# Side-chain requirements of a minibinder against a Knr4/Smi1-like protein

The target is a Knr4/Smi1-like domain-containing protein from Actinomycetes, or possibly one domain of it, with this sequence: MTDDEIIAACLRVARERQAPPPAPPEAVAEAERVIGFAFPVLLRRLYTEVSDGGFGPADGVPPLGTGSGRELLTVPYEHGPDPTGTVPAGVVPLYDLGCTMWWMVDFRDPDGAMWYNAEGDCQPEGITLAQWLAGVLDGEPGPA

The starting design is a minibinder of 63 residues: MTMAEVYKYSREKLESMSAKDLLDLMADAAESAEEAKTYQDHRFYIMFAFTVRKVLVEKLEKQ

Predicted complex (target, then binder):
Amino acid sequence: MTDDEIIAACLRVARERQAPPPAPPEAVAEAERVIGFAFPVLLRRLYTEVSDGGFGPADGVPPLGTGSGRELLTVPYEHGPDPTGTVPAGVVPLYDLGCTMWWMVDFRDPDGAMWYNAEGDCQPEGITLAQWLAGVLDGEPGPA
Amino acid sequence: MTMAEVYKYSREKLESMSAKDLLDLMADAAESAEEAKTYQDHRFYIMFAFTVRKVLVEKLEKQ
Repeated sequence: MTDDEIIAACLRVARERQAPPPAPPEAVAEAERVIGFAFPVLLRRLYTEVSDGGFGPADGVPPLGTGSGRELLTVPYEHGPDPTGTVPAGVVPLYDLGCTMWWMVDFRDPDGAMWYNAEGDCQPEGITLAQWLAGVLDGEPGPA
Repeated sequence: MTMAEVYKYSREKLESMSAKDLLDLMADAAESAEEAKTYQDHRFYIMFAFTVRKVLVEKLEKQ
């Protein structure tokens, strides 16, 4: 799927789930300041064109703003990157599986390389955010 | 999930599942690991989630 196709798919899902309105550009700018890295291209579009969090599989990814009551995407970076270096600076938790297991996205990569963390074992997976979303979205109609 | 349920997921079965169902299975394993009463059971579910993740990534790489 192209980025545009992923955005369109996520918009259809967002309407069905009554996801929050998209984030304003200033919310993205503030999140970039806290994280210390610019958003990957597709991820920025998802937040600004689809919804402020709640896109993606199941309960969706964390928001940038406080309106939902959910913990923000930026919370792990409120005091800077992981000082132990176990999670490289710029690798940001994106999808919470529970039990300290996370799919993460690497902001150092404009294409948004996906990482996985379980109990401090944090490794890149060799797939992009686009590949991850294209594969894990539910109820998505196939190509026309 | 029970351990008996986990043993029903052969490698062939996992490879036949959709990426979405594999992701959901990872979440089920995470829930079971969180609820585990012994360290051995906790590690069992963590290692199962690790196995499912590898299959999921392989599937996504082929798309």

The target site includes strand residues Tyr95, Leu97, Gly98, Met101, Trp103, Tyr116 and Ile127, which form a largely nonpolar surface. A helix adds Trp132, Gly135 and Val136, while loops contribute Pro57, Cys99 and the acidic Glu119 and Glu125. The binder meets this surface with its helices 3 and 4.

All structures and effects on binding described here are computed rather than measured. Each variant is built from the best design so far, called the incumbent, and compared with it. Mutations always refer to the binder.

## Helix 3 and the surface around target Cys99

The E34F mutation puts an aromatic ring in place of a helix 3 glutamate that rests against target Cys99. Against the target, this variant is predicted to perform worse than the incumbent, here the starting design. The ring still meets Cys99, now joined by binder Ala33. Farther along the helix, however, binder Lys20 loses its salt bridge with target Asp138, and binder Leu23 leaves target Tyr95. Accommodating the ring may shift the helix at the expense of its other end.

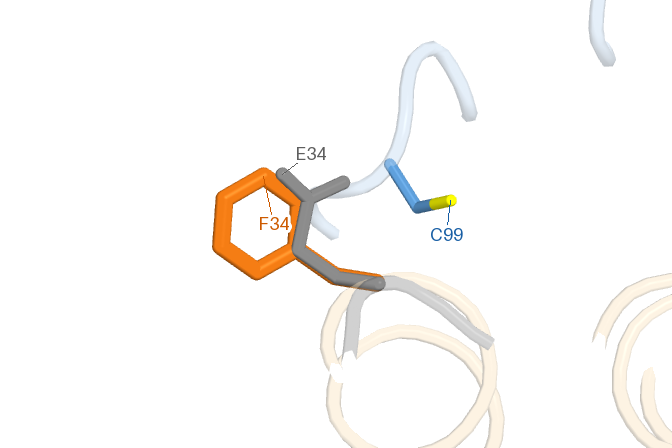
The E34F mutation beside target Cys99, with the old side chain in gray, the new one in orange and the target in blue. Only one of the repeated predictions is pictured each time, with dashes for its possible hydrogen bonds; the text follows the consensus of the predictions, so the two can differ.

Binder Ala27, in the middle of helix 3, only grazes target Leu97, and A27V enlarges it. Predicted binding under A27V is severely impaired. The variant cannot be placed on the target with confidence, so no contacts are available to explain the loss. Valine branches close to the backbone and favors helices less than alanine does, and either property could matter here.

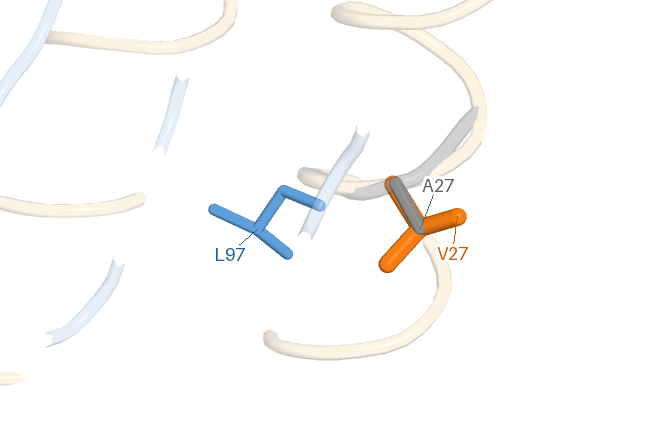
The A27V variant laid onto the incumbent's pose, near target Leu97.

The A19I mutation enlarges an alanine earlier in helix 3 that lies against target Gly135. The binder with A19I is predicted to roughly match the incumbent, which is retained. Isoleucine reaches target Val136 as well as Gly135, and binder Leu23 exchanges target Tyr95 for Trp132, while the salt bridge from binder Lys20 to target Asp138 disappears. The gains and losses plausibly cancel.

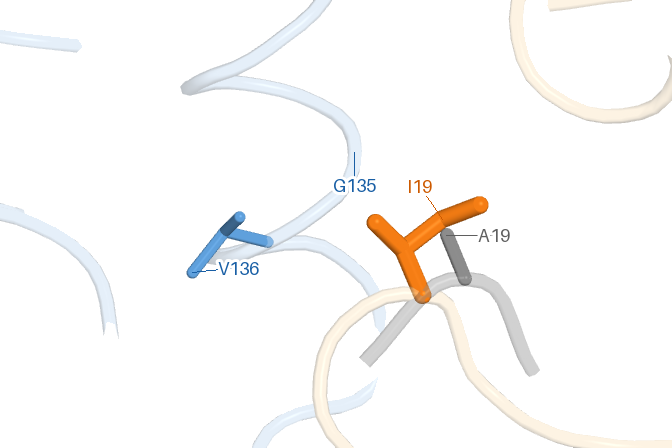
The A19I mutation with target Gly135 and Val136.

K37E and I46T are made together. The former reverses the charge of a loop lysine with no steady target contact, and the latter shortens a helix 4 isoleucine that sits against target Met101 and Glu119. If both are made, the binder is expected to bind the target far worse. No reliable arrangement of the complex emerges. Loss of nonpolar cover over Met101 is a reasonable suspect, but its effect cannot be separated from that of adding negative charge to a binder facing an acidic site.

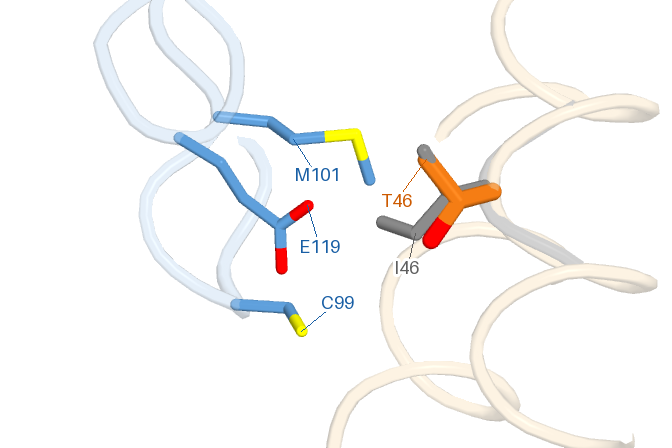
The I46T mutation, with the variant laid onto the incumbent's pose, beside target Cys99, Met101 and Glu119.

A27K replaces the alanine that grazes target Leu97 with a long, flexible, positively charged side chain. Against the target, the A27K variant is predicted to perform better than the incumbent, and it takes that place. The lysine forms a salt bridge with target Asp59 and lies along Tyr95 and Leu97, while binder Phe50 gains contact with target Tyr116 and Ala118. Lysine probably suits this position because its unbranched stem can cross the nonpolar surface and deliver a charge to polar groups beyond, which valine cannot do.

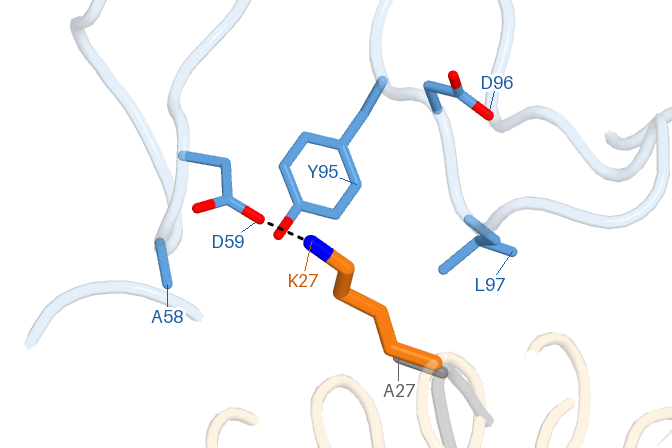
The A27K mutation among target Ala58, Asp59, Tyr95, Asp96 and Leu97.

## The target's helical flank and central strands

With A27K carried forward, A19L substitutes leucine for the alanine against target Gly135. Modelled binding under A19L is greatly impaired. Like isoleucine, leucine touches target Gly135 and Val136, but here binder Leu60 loses its own contact with Gly135. Leucine's shape may interfere with the seating of helix 4. This small change hardly explains so large a loss, and size alone is an unlikely cause, since isoleucine is tolerated in the starting design.

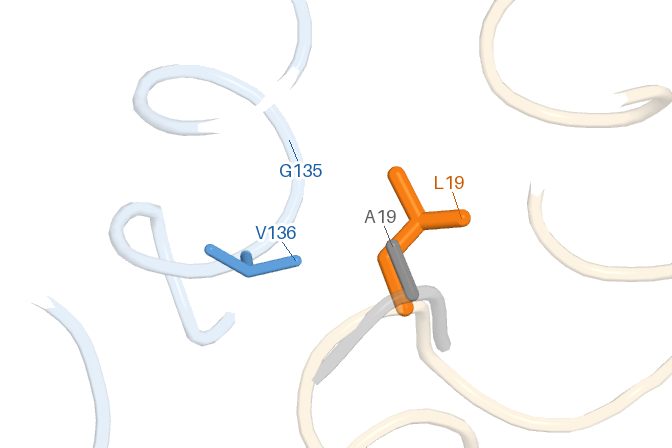
The A19L mutation with target Gly135 and Val136.

On helix 4, binder Arg53 lies against target Trp103 and Tyr116 and forms a salt bridge with Glu125. R53V exchanges it for a short, uncharged residue. The binder with R53V is predicted to underperform the incumbent by a wide margin, and its position on the target becomes uncertain. Valine cannot pair with the glutamate and probably falls short of the aromatic rings, so both roles of the arginine may be lost.

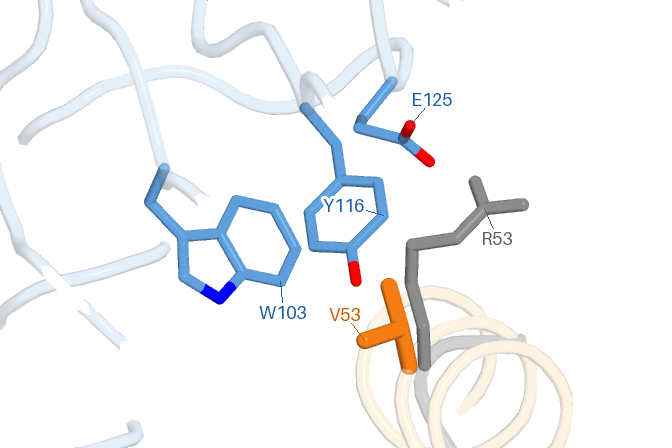
The R53V variant laid onto the incumbent's pose, with target Trp103, Tyr116 and Glu125.

K27F places phenylalanine where the binder's lysine pairs with target Asp59 and rests on Tyr95 and Leu97. If this mutation is made, the binder is expected to bind much worse. The prediction offers no dependable geometry for the complex. A rigid ring without a polar tip seems a poor substitute for lysine, despite the nonpolar residues nearby.

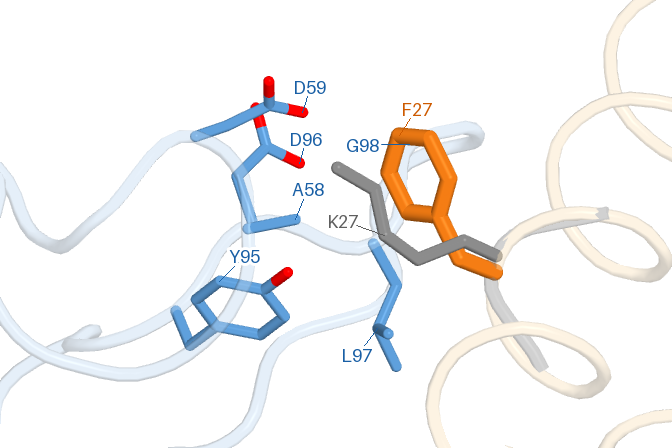
The K27F variant laid onto the incumbent's pose, with target Ala58, Asp59, Tyr95, Asp96, Leu97 and Gly98.

One helical turn farther on, binder Ala30 sits against target Leu97 and Gly98, and A30Q gives it a longer, polar side chain. Against the target, this variant is computed to perform far worse than the incumbent. It has no well-defined placement. Because glycine lacks a side chain, an opposing helix can approach its backbone closely, and there may be room here for little more than a methyl group.

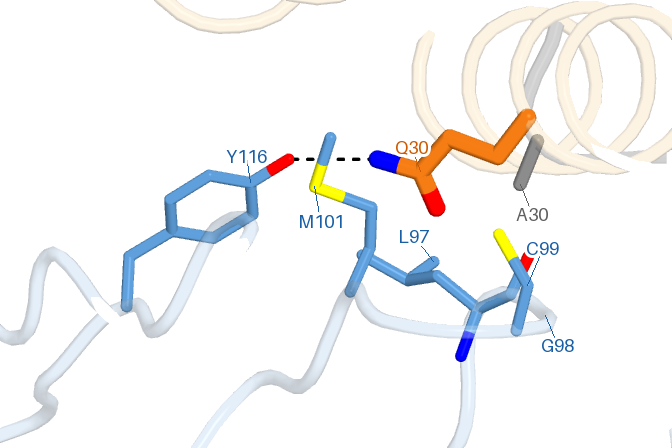
The A30Q mutation with target Leu97, Gly98, Cys99, Met101 and Tyr116.

A30L replaces the same alanine, facing target Leu97 and Gly98, with a large hydrophobic residue. Predicted binding under A30L is severely impaired, again without a trustworthy model of the complex. Since polar and nonpolar replacements fare alike, bulk is the likelier cause than polarity. The incumbent keeps its alanine.

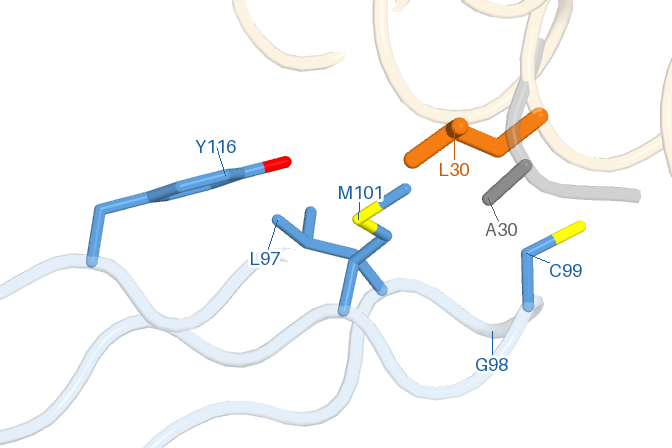
The A30L mutation with target Leu97, Gly98, Cys99, Met101 and Tyr116.

## Target Trp103 and the acidic loops

In the incumbent, binder Glu61 near the end of helix 4 makes only glancing contact with target Glu125, Gly126, Ile127 and Gln131. E61R reverses its charge. The binder with E61R is predicted to outbind the incumbent, so this mutation is carried forward with A27K. Arginine donates a hydrogen bond to the backbone of target Glu125 and rests on Ile127, although binder Lys27 leaves target Tyr95 and binder His42 loses its hydrogen bond to target Glu119. The gain may reflect both the new backbone bond and the removal of a negative charge near Glu125, even though the new arginine forms no salt bridge in the model.

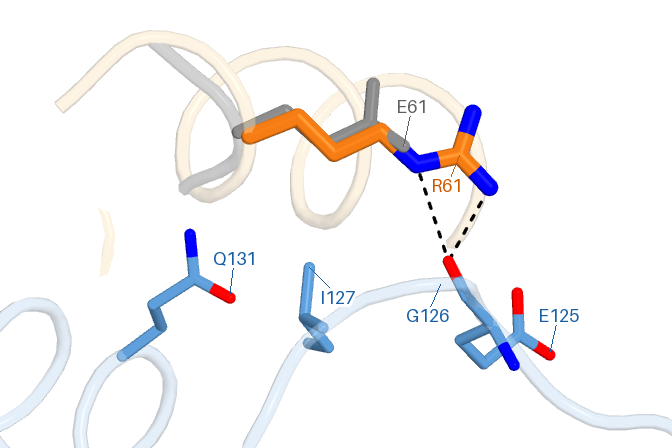
The E61R mutation beside target Glu125, Gly126, Ile127 and Gln131.

L23V and I46E together alter both contacting helices. Binder Leu23 nestles among target Pro57, Tyr95, Trp103, Trp132 and Val136, while binder Ile46 lies against target Met101 and Glu119. If the pair is introduced, the binder is expected to bind far worse. Valine retains Pro57 and Tyr95 but no longer reaches the tryptophans or Val136. The new glutamate still touches Met101, but brings its negative charge close to Glu119. Binder His42 regains its hydrogen bond to that residue, evidently without compensating. Poorer hydrophobic filling and charge repulsion probably both contribute, in unknown proportions.

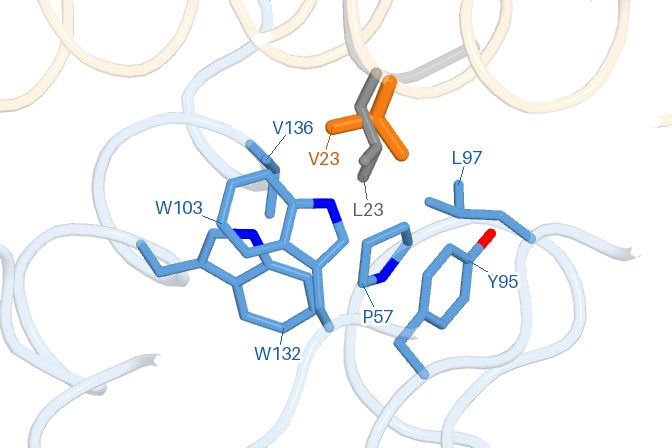
The L23V mutation among target Pro57, Tyr95, Leu97, Trp103, Trp132 and Val136.

R53K and V57I are combined on adjacent turns of helix 4. Binder Arg53 spans target Trp103 and Tyr116 and pairs with Glu125, while binder Val57 touches target Trp103 and Glu125. Against the target, this variant is predicted to perform better than the incumbent, and both mutations join A27K and E61R. Lysine preserves the arginine's aromatic contacts and salt bridge, and isoleucine extends its reach to target Ile127. Binder Arg61 gives up Ile127, and binder His42 recovers its hydrogen bond to target Glu119. Fuller nonpolar packing beside an intact charge pair could explain the gain, but neither mutation can be credited alone.

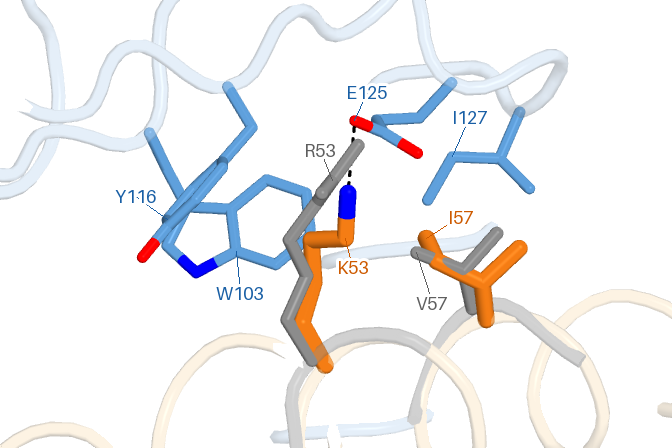
The R53K and V57I mutations with target Trp103, Tyr116, Glu125 and Ile127.

## The rim of the interface

H42Q replaces the helix 4 histidine that is hydrogen-bonded to target Glu119. Modelled binding under H42Q is essentially preserved, and the incumbent stands. Glutamine contacts target Cys99 instead, and binder Ala49 loses touch with target Met101. The histidine's hydrogen bond, which comes and goes among earlier variants, appears dispensable, perhaps because binder Arg43 also engages Glu119 through a salt bridge.

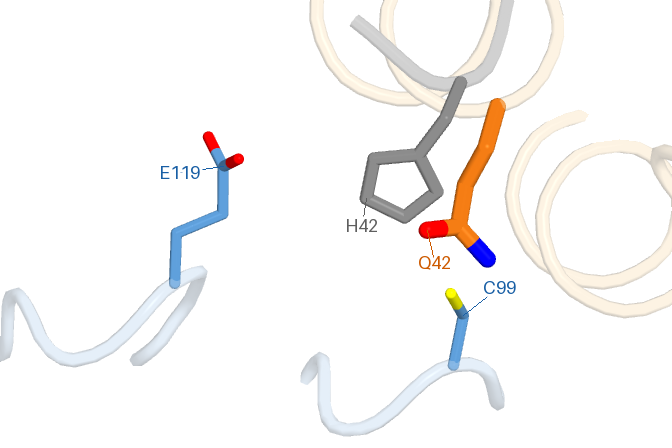
The H42Q mutation with target Cys99 and Glu119.

K27F is now made in the current incumbent, where binder Lys27 rests on target Leu97 and donates a hydrogen bond to the backbone of Asp96. The binder with K27F is predicted to underperform the incumbent, though by less than in the earlier background. The ring settles against target Ala58 and Leu97, and binder Leu56 gains contact with target Trp103. However, the backbone bond is gone, binder Leu23 leaves target Tyr95, and binder Ala30 leaves target Gly98. Both phenylalanine variants suggest that nonpolar contact cannot replace the lysine's polar interaction.

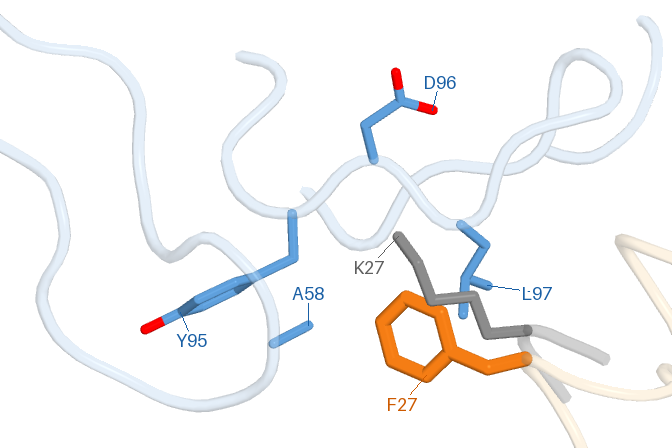
The K27F mutation beside target Ala58, Tyr95, Asp96 and Leu97.

A19S adds a hydroxyl group to binder Ala19, which in this incumbent touches both Gly135 and Val136 of the target. If A19S is made, the binder is expected to bind about equally well, and the mutation is not adopted. Serine keeps only the Gly135 contact. Taken with the isoleucine and leucine variants, this suggests that reaching Val136 from this position is worth little in itself.

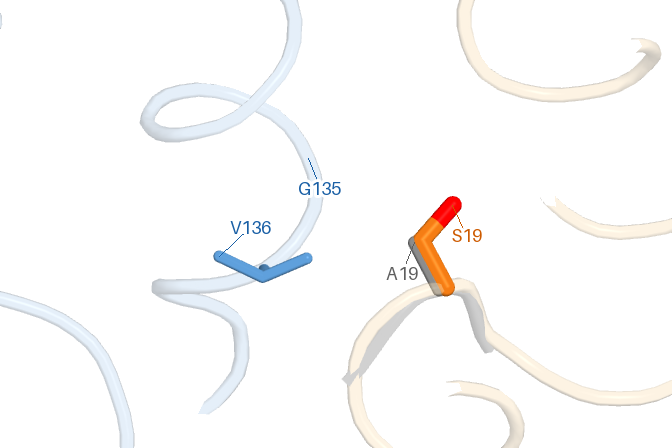
The A19S mutation with target Gly135 and Val136.

H42R puts a positively charged side chain in place of the histidine bonded to target Glu119. Against the target, this variant is computed to perform on par with the incumbent, which keeps its histidine. Arginine lies against target Cys99, as glutamine does, and forms no salt bridge with Glu119. A nearby opposite charge apparently offers little unless the side chain adopts a geometry that pairs with it.

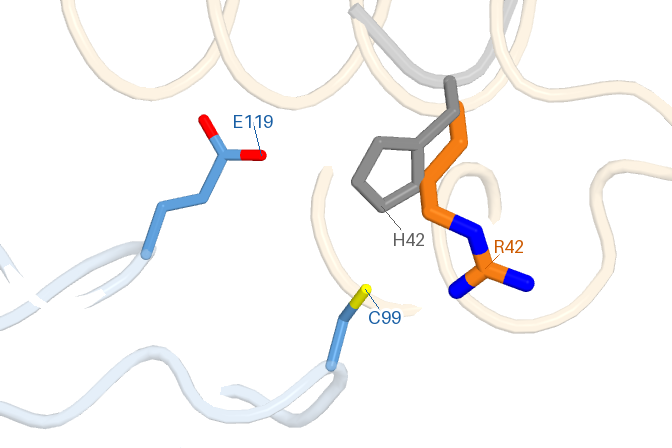
The H42R mutation with target Cys99 and Glu119.

## The aromatic center of the site

Binder Met26 extends from helix 3 onto target Leu97, Trp103 and Tyr116, and M26F exchanges its flexible chain for a ring. Predicted binding under M26F is greatly impaired. Phenylalanine keeps Leu97 and Tyr116 but meets target Met101 in place of Trp103. Along the same helix, binder Lys20 loses target Val136, binder Leu23 loses target Trp132, and binder Lys27 moves its hydrogen bond from the target's Asp96 backbone to Tyr95. Binder Leu56 and Arg61 gain contacts with target Trp103 and Ile127, respectively. The pattern suggests that methionine conforms to a space the ring can occupy only by unsettling helix 3.

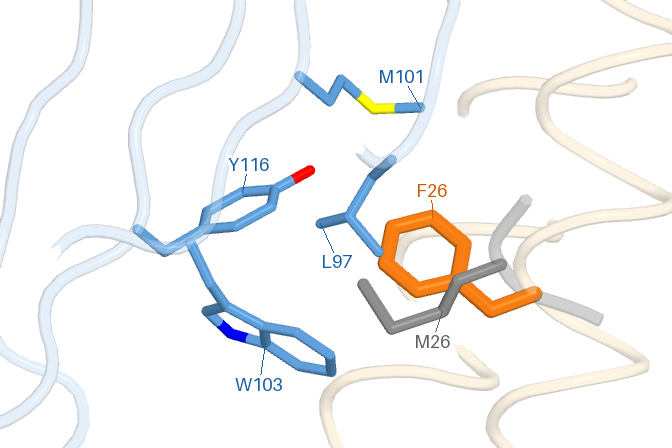
The M26F mutation among target Leu97, Met101, Trp103 and Tyr116.

L56H introduces a polar ring at a helix 4 leucine that, in the incumbent, only brushes target Trp103. The binder with L56H is predicted to underperform the incumbent. Histidine makes fuller contact with Trp103, but binder Leu23 loses target Trp103 and Val136, and binder Met26 loses target Leu97. The leucine may therefore matter chiefly by supporting its hydrophobic neighbors, a role that histidine seems to fill poorly.

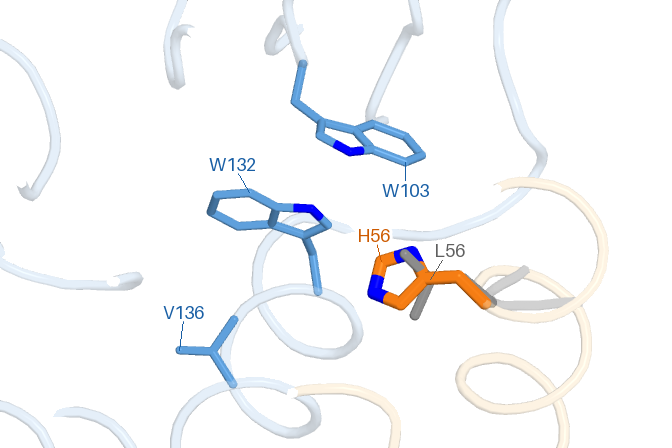
The L56H mutation with target Trp103, Trp132 and Val136.

## The interface as a whole

The best design overall carries A27K, R53K, V57I and E61R. It is predicted to bind far better than the starting design, and its interface is modelled with confidence.

Its sequence is: MTMAEVYKYSREKLESMSAKDLLDLMKDAAESAEEAKTYQDHRFYIMFAFTVKKVLIEKLRKQ

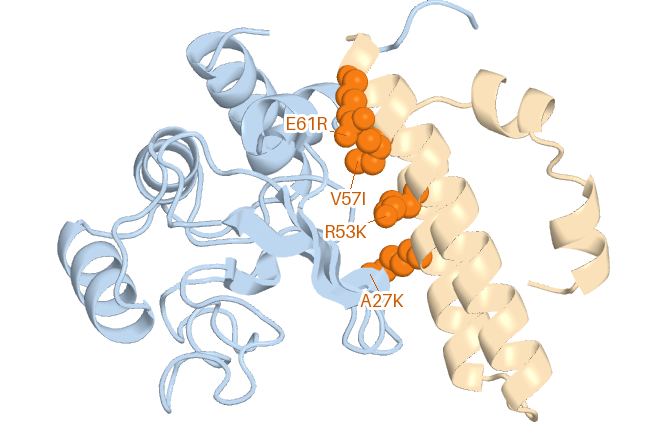
The final complex, with the target in pale blue, the binder in pale orange and the side chains changed by A27K, R53K, V57I and E61R as orange spheres.

The predictions favor a binder that covers the target's nonpolar center with well-fitted, nonaromatic side chains. On binder helix 3, this means leucine at 23 to reach the tryptophans, flexible methionine at 26, and small alanine at 30 opposite target Leu97 and Gly98. On helix 4, binder Ile46 covers target Met101, binder Ile57 and Leu60 meet target Ile127, and binder Leu56 appears to support the core. The evidence for positions 23, 46 and 57 comes only from paired mutations, and that for position 60 from contacts alone.

Around this center, the predictions favor long, positively charged side chains that reach acidic groups or backbone oxygens. These are binder Lys27 near target Asp59 and Asp96, lysine or arginine at binder position 53 paired with target Glu125, and binder Arg61 at that glutamate's backbone. Binder Arg43 pairs with target Glu119 but is untested. Binder position 42 accepts histidine, glutamine or arginine, and position 19 accepts alanine, serine or, in the starting background, isoleucine.

In the binder, the predictions argue against bulk at 30, phenylalanine at 26, 27 or 34, valine at 27 or 53, leucine at 19 and histidine at 56. With less certainty, they also discourage a shorter residue at 23 and a polar or acidic one at 46. Added contact is most promising where it leaves the packing of helix 3 against the target largely undisturbed.